# Fitting a nanobody to a Flavonifractor plautii protein

A lone tyrosine sits on a helix of the target, a transposon-transfer assisting family protein from Flavonifractor plautii. Nonpolar side chains, acidic residues and a C-terminal loop complete the site. All structures and outcomes here come from computation, not measurement.

Target sequence: MFTVEEQTIINLYRQASSSMTRSELLAELTGALSVIDDLQLRGAVHHIITKLQAMDDQSFFSLRLEDALAPGLEA

Starting nanobody: QVQLQESGGGLVQPGGSLTLSCAASGYISSIKYMGWFRQAPGKENEGVAAINVDSGATTYADSVKGRFTISRDNAKDTVYLRMNSLKPEDTAIYYCASIVLLDGVRVYAMYWGQGTQVTVSS

Computed backbone of the complex, before any changes:
């Protein structure tokens, strides 16, 4: 289960790309992980990656992010 | 590398009002969103309100719509949460949060304040 922080982060990626799949998000985060120096941020990103890897695509598409807060990114 | 300092919490009677403030410092040019989360005793954190620092667009949890207003002072890098018609269920530690986009890695990071207590009790 994703924490509120994790739900918020996932929601921000979804708003940036309305068609983002689980595989695309995994690729984005995995690439980011390789260049992050901040240990706390690396841990947070790794945690999201682990949870995404443990779920299937249907569960990802059905994922409700009810506790997340993310204004639109259009600005 | 963003520091957040909350203020304005306290004890208030049901139906009362409070305004919370959150001042941001550090690498504030990378902040894309600022907002408020809260954690009531024995409950999970929940998002309350957020503002897009570029566009000014706002979002609110359903439980606070019409009662709470988030606003931002562009000159001071400060956000406010005006809370009206407070209810006992609004009792919680309120945390300011900022959401930063790290340019070189295209990753969102969240930075949290220390929290300020709001207690709504008769």
């Amino acid at each position: 289960m994703f924490t509120v922080e994790e739900q918020t982060i996932i929601n921000l990626y979804r708003q940036a790309s309305s068609s983002m799949t689980r595989s695309e998000l995994l690729a984005e985060l995995t690439g980011a992980l390789s260049v992050i120096d901040d240990l706390q941020l690396r841990g947070a990103v790794h945690h999201i990656i682990t949870k995404l890897q443990a779920m299937d695509d249907q569960s990802f598409f059905s994922l409700r992010l009810e506790d997340a807060l993310a204004p639109g990114l259009e600005a | 590398q963003v520091q957040l300092q909350e203020s304005g919490g306290g004890l208030v009677q049901p139906g009362g009002s409070l305004t919370l403030s959150c001042a941001a410092s550090g690498y504030i040019s990378s902040i894309k969103y600022m907002g408020w989360f809260r954690q009531a005793p024995g409950k999970e954190n929940e998002g309350v309100a957020a503002i897009n620092v570029d566009s000014g667009a706002t979002t609110y949890a359903d439980s606070v719509k019409g009662r709470f207003t988030i606003s931002r002072d562009n000159a001071k890098d400060t956000v406010y949460l005006r809370m009206n018609s407070l209810k006992p269920e609004d009792t919680a530690i309120y945390y300011c949060a900022s959401i930063v986009l790290l340019d070189g890695v295209r990753v969102y990071a969240m930075y949290w304040g220390q929290g300020t207590q709001v207690t709504v009790s008769s």

Numbering runs sequentially along each chain, without an antibody scheme. Mutations are always in the nanobody, and each variant is compared with the parent, the best design so far.

## 1. How would Asn52Pro/Thr59Glu/Ile99Phe/Tyr108Arg change the interaction with the target?

In CDR2, Asn52 grazes target Pro71 and Leu73, and Thr59 rests on Pro71. In CDR3, Ile99 meets target Leu12, while Tyr108 covers Leu12 and Tyr13. The mutations are predicted to weaken the interaction greatly. No reliable pose emerges, perhaps because two new charges face nonpolar surfaces.

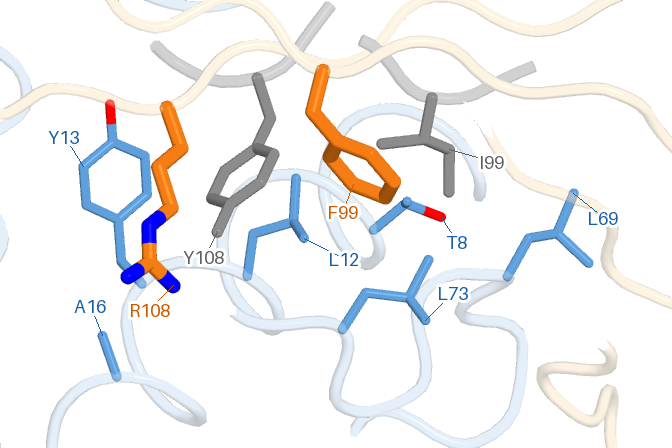
Tyr108Arg and Ile99Phe near target Leu12 and Tyr13, with old side chains gray, new ones orange and target residues blue. These views use one predicted model apiece and draw its polar contacts as dashes; the text follows the consensus of the predictions, so the two can differ.

## 2. How does Ala50Met/Gly104Arg/Val107Leu change affinity?

Ala50 touches target Pro71, Gly104 has no lasting contact, and Val107 lies against target Ala32, Ile36 and Leu41. Predicted affinity rises, and this variant becomes the parent. Leu107 additionally reaches target Val45, suggesting that the longer side chain fills this hydrophobic patch better. Met50 stays on Pro71, and Arg104 finds no steady partner.

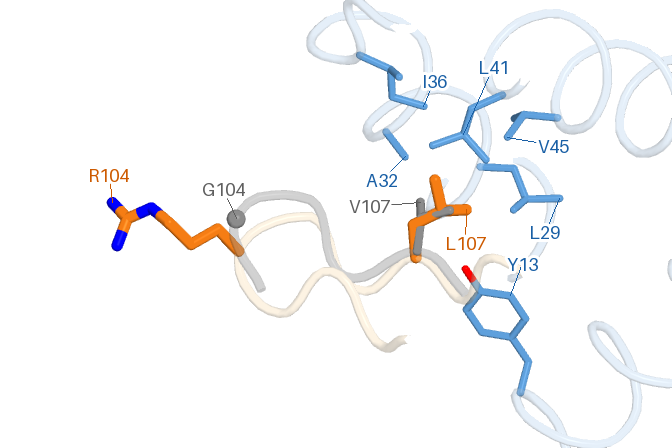
Val107Leu and Gly104Arg with target Ala32, Ile36, Leu41 and Val45.

## 3. Is Asp54Gly/Ala57Gly/Thr59Ile/Val105Ala neutral for binding?

Asp54 and Ala57 lack stable contacts. Thr59 lies along target Leu69, Ala70 and Pro71, and Val105 meets target Ala32 and Val35. The set is predicted to be beneficial and is carried forward.

Ile59 adds target Glu74, Gly57 brushes Glu74 and Ala75, and Ala105 keeps only Ala32. Elsewhere, Met50 moves from Pro71 to Leu69, Asn52 hydrogen-bonds to Glu74, and Arg104 settles on Val35. Isoleucine plausibly suits the largely nonpolar target loop, though no single mutation can be credited.

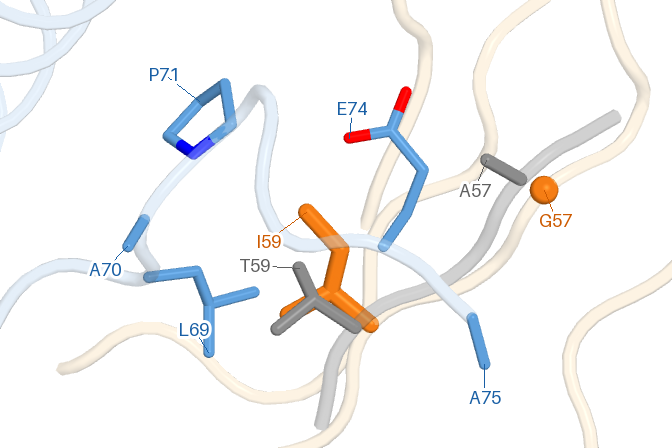
Thr59Ile and Ala57Gly beside target Leu69, Pro71 and Glu74.

## 4. Does Thr58Ala/Leu102Gln/Leu107Tyr make the association less stable?

Thr58 forms a backbone hydrogen bond with target Ala75, Leu102 skims target Leu41, and Leu107 occupies its hydrophobic patch. Yes, the modelled association is less stable, so the parent stays.

The pose shifts: Tyr107 retains only Ile36, Ala58 just grazes Glu74, and Gln102 has no steady contact. The recent gains at Met50, Asn52 and Arg104 also vanish. Tyrosine may be too bulky for the patch.

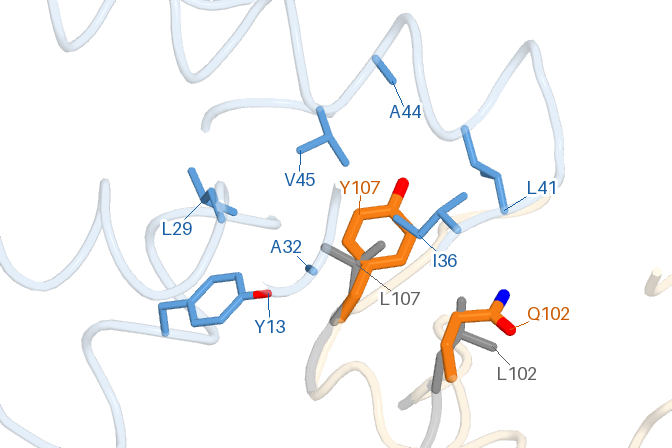
Leu107Tyr and Leu102Gln near target Ile36, Leu41 and Val45.

## 5. What would Tyr33Leu/Ile99Leu/Arg104Gln/Leu107Ile do to the interaction?

Tyr33, in CDR1, touches target Leu12 and Pro71 and hydrogen-bonds to Glu74 and the Gly72 backbone. Ile99 meets Leu12, Arg104 meets Val35, and Leu107 fills its patch. The computed interaction is much weaker, with no trustworthy pose. Losing Tyr33 may matter, since leucine cannot supply its hydroxyl.

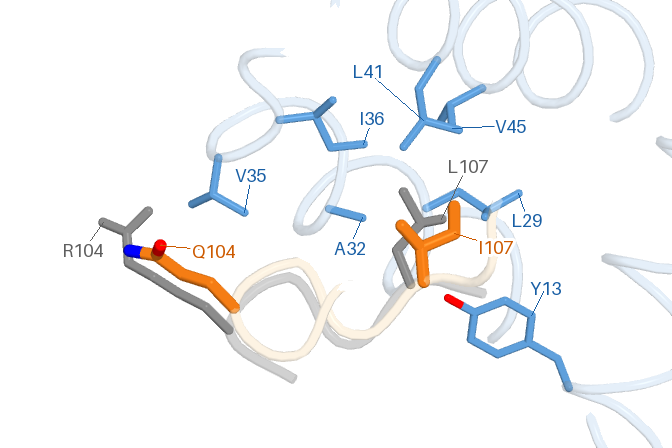
Leu107Ile and Arg104Gln near target Val35, Ile36 and Val45.

## 6. How does Asn52Thr/Gly57Pro/Tyr108Met affect affinity?

Asn52 hydrogen-bonds to target Glu74, Gly57 brushes Glu74 and Ala75, and Tyr108 covers target Leu12 and Tyr13. Predicted affinity falls sharply, and the complex cannot be placed reliably. Methionine is nonpolar but lacks a flat ring, and proline may strain CDR2.

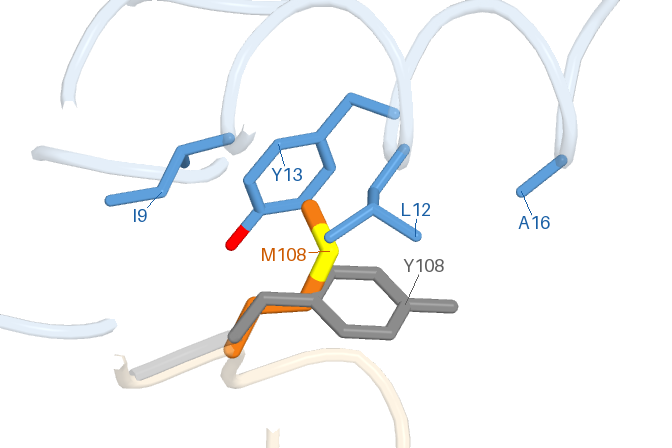
Tyr108Met, overlaid on the parent's pose, with target Leu12 and Tyr13.

## 7. Is Lys32Ile/Asn52Lys a neutral change?

Lys32, in CDR1, has no steady partner, while Asn52 holds its hydrogen bond to target Glu74. No, it is predicted to help, and the variant becomes the parent. Neither new residue makes a persistent contact, so the contacts leave the gain unexplained. Attraction between Lys52 and Glu74 is one possibility.

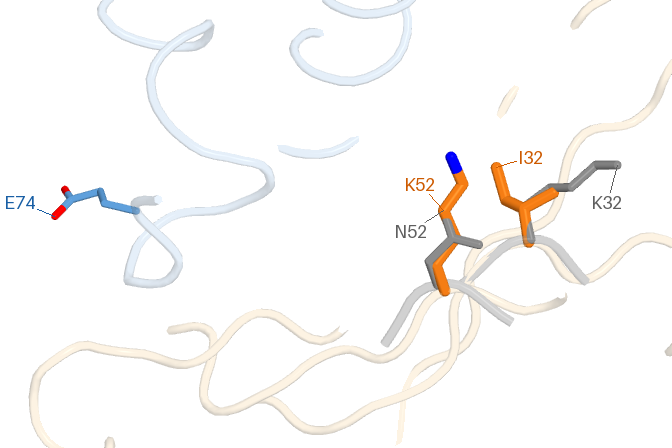
Asn52Lys and Lys32Ile, shown with target Glu74.

## 8. Does Met50Ala/Ile59Thr/Arg104Ser/Arg106Asn destabilize the complex?

Met50 and Ile59 now both touch target Leu69 and Leu73. Arg104 rests on target Val35 and hydrogen-bonds to its backbone. Arg106 forms a salt bridge with target Glu28 and a backbone hydrogen bond to Tyr13. Yes, predicted stability drops, and the parent is kept.

Ala50 retains only Leu69, Thr59 moves to Ala70 and Pro71, and Ser104 hardly reaches Val35. Asn106 keeps the Tyr13 bond but trades the salt bridge for a hydrogen bond. The shorter side chains probably give up more than a new contact between nanobody Phe37 and Leu69 returns.

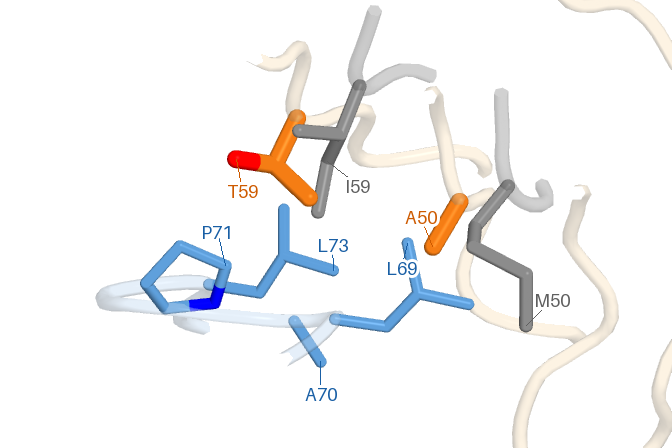
Ile59Thr and Met50Ala beside target Leu69, Ala70, Pro71 and Leu73.

## 9. How would Arg104Met/Tyr108Val/Ala109Asp/Met110Arg alter the interaction?

Arg104 holds target Val35, and Tyr108 covers target Leu12 and Tyr13, with a backbone hydrogen bond to the latter. Ala109 grazes target Leu41, and Met110 lies on target Glu5 and Thr8. The interaction is expected to weaken severely, and no dependable pose appears. Removing the ring and putting a charge beside Leu41 could both hurt.

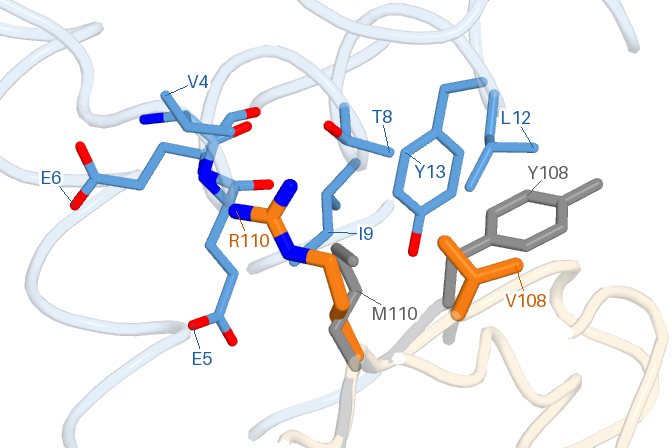
Tyr108Val and Met110Arg, overlaid on the parent's pose, near target Glu5, Thr8, Leu12 and Tyr13.

## 10. What does Tyr33Arg/Leu107Met/Tyr108Ser/Met110Tyr do to affinity?

Tyr33 touches target Leu12 and Leu69, and Leu107 touches target Ala32, Ile36 and Val45. Tyr108 and Met110 line the target's first helix. Computed affinity is far lower, without a credible pose. Both tyrosines flanking target Leu12 are gone, which probably strips away important packing.

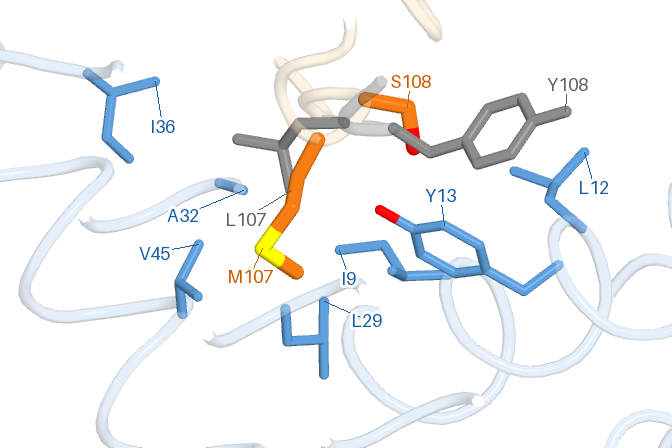
Leu107Met and Tyr108Ser, overlaid on the parent's pose, with target Leu12, Tyr13 and Ile36.

## 11. Is Arg104Phe/Met110His neutral as far as binding goes?

Arg104 bonds to the backbone of target Val35, and Met110 rests on target Glu5 and Thr8. No, the pair is predicted to be strongly detrimental. The nanobody docks differently, with His110 on target Leu41 and Phe104 lacking a steady partner. The old side chains may help fix the orientation of CDR3.

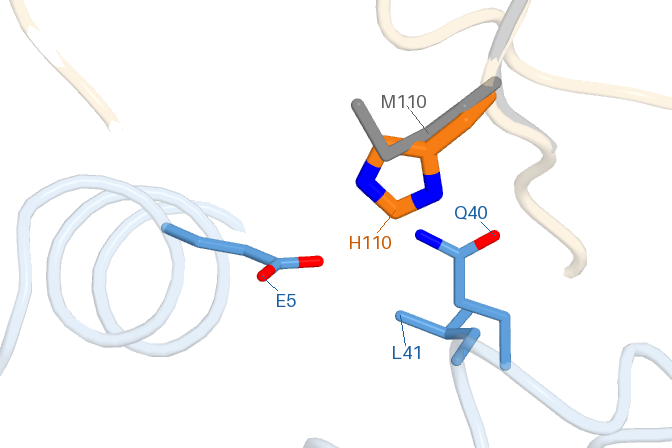
Met110His, with the parent laid onto the variant's pose, near target Glu5, Gln40 and Leu41.

## 12. Does Met50Glu/Ala105Leu/Tyr108Ile make the association less stable?

Met50 contacts target Leu69 and Leu73, Ala105 sits against target Ala32 and Val35, and Tyr108 covers Leu12 and Tyr13. Yes, it is far less stable in the prediction, which yields no reliable pose. Glutamate likely suits the leucines poorly, and isoleucine may not replace a broad ring.

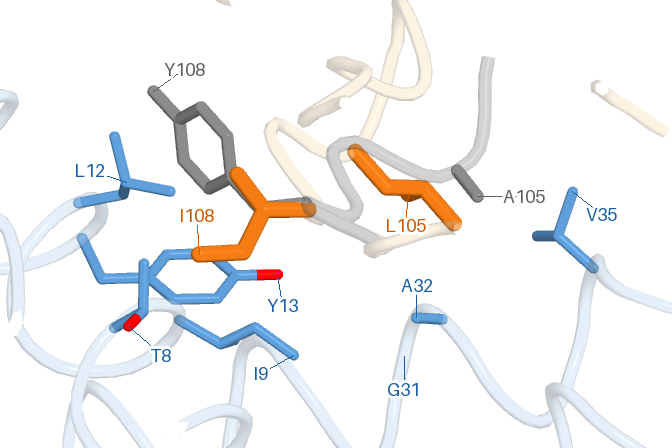
Tyr108Ile and Ala105Leu, overlaid on the parent's pose, near target Leu12, Tyr13, Ala32 and Val35.

## 13. How would Arg104Thr/Leu107Trp/Tyr108Ser change the interaction?

These CDR3 residues hold target Val35, the Ile36 patch and the Leu12–Tyr13 pair, respectively. The modelled interaction weakens drastically, leaving the pose uncertain. Tryptophan may overfill the patch, while serine would leave the neighboring helix uncovered.

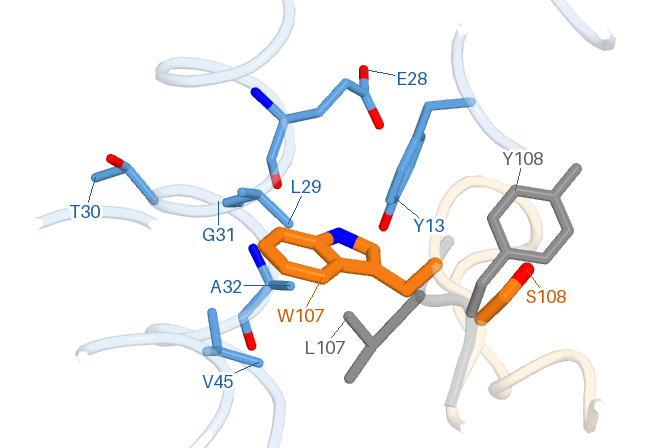
Leu107Trp and Tyr108Ser, overlaid on the parent's pose, with target Tyr13, Leu29, Ala32 and Val45.

## 14. How does Arg104Lys/Ala105Pro/Tyr108Thr change affinity?

Arg104 and Ala105 both meet target Val35, and Tyr108 lies over target Leu12 and Tyr13. Expected affinity drops steeply, with no convincing pose. Lysine preserves the charge, so suspicion falls more on the lost ring or on proline distorting the loop.

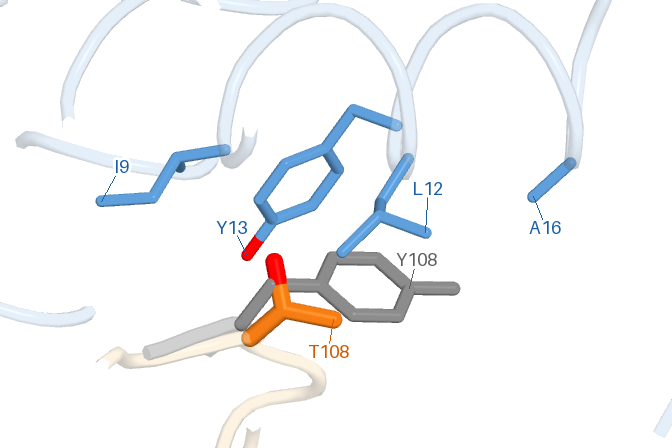
Tyr108Thr beside target Ile9, Leu12, Tyr13 and Ala16.

## 15. Is Ile59Tyr/Arg106Asp/Leu107Thr a neutral change?

Ile59 touches target Leu69 and Leu73, Arg106 pairs with target Glu28, and Leu107 occupies the Ile36 patch. No, it is predicted to be very harmful, and no pose is dependable. Aspartate would probably repel Glu28, and threonine offers the patch less nonpolar surface.

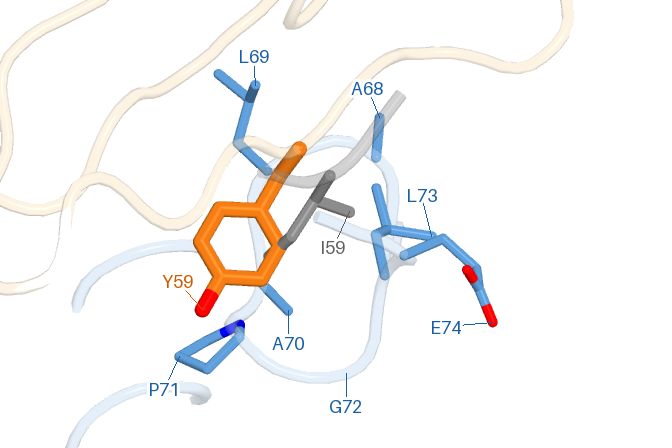
Ile59Tyr beside target Leu69, Pro71 and Leu73.

## 16. Does Ile28Thr/Leu101Tyr/Leu102Ser/Ala109Tyr destabilize the association?

Ile28 and Leu101 have no lasting contacts, while Leu102 and Ala109 only skim target Leu41. No, the association is predicted to become more stable, and the mutations are kept. Tyr109 now presses against Leu41, and the other three make no steady contact. Its ring is a plausible, though unisolated, source of the gain.

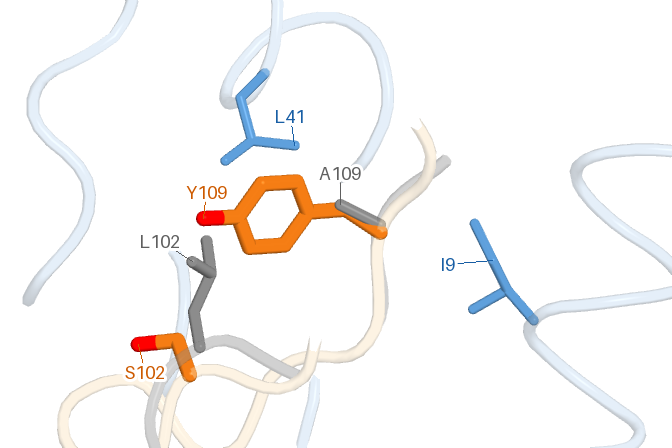
Ala109Tyr and Leu102Ser near target Ile9 and Leu41.

## What does this target want from a binder?

The best design combines variants 2, 3, 7 and 16. It has a confidently modelled interface and is predicted to bind far better than the start.

Best nanobody: QVQLQESGGGLVQPGGSLTLSCAASGYTSSIIYMGWFRQAPGKENEGVAMIKVGSGGTIYADSVKGRFTISRDNAKDTVYLRMNSLKPEDTAIYYCASIVYSDRARLYYMYWGQGTQVTVSS

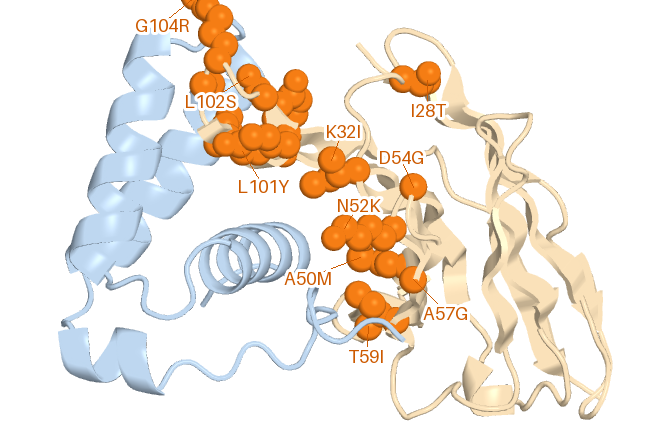
The final complex, with the target pale blue, the nanobody pale orange and side chains that differ from the start as orange spheres.

The predictions favor a CDR3 that covers the target's nonpolar surface: Tyr108 on Leu12 and Tyr13, Leu107 among Ala32, Ile36, Leu41 and Val45, Tyr109 on Leu41, and Met110 on Glu5 and Thr8. Nanobody Tyr33 and Ile99 also enclose Leu12, while hydrophobic Met50 and Ile59 hold the target loop at Leu69.

Long, basic side chains supply polar anchors. Arg106 pairs with target Glu28, Arg104 bonds to the target Val35 backbone, and in this design Lys52 forms a salt bridge with target Glu74. The framework contributes too, with Phe37 and Asn45 on target Val4, Gly47 bonded to Asp67, and Trp112 to Glu5.

The predictions disfavor large rings at nanobody position 107, acids facing nonpolar patches or target Glu28, and replacing Tyr33 or Tyr108. Every variant lacking either tyrosine loses its reliable pose, although each carries other mutations as well.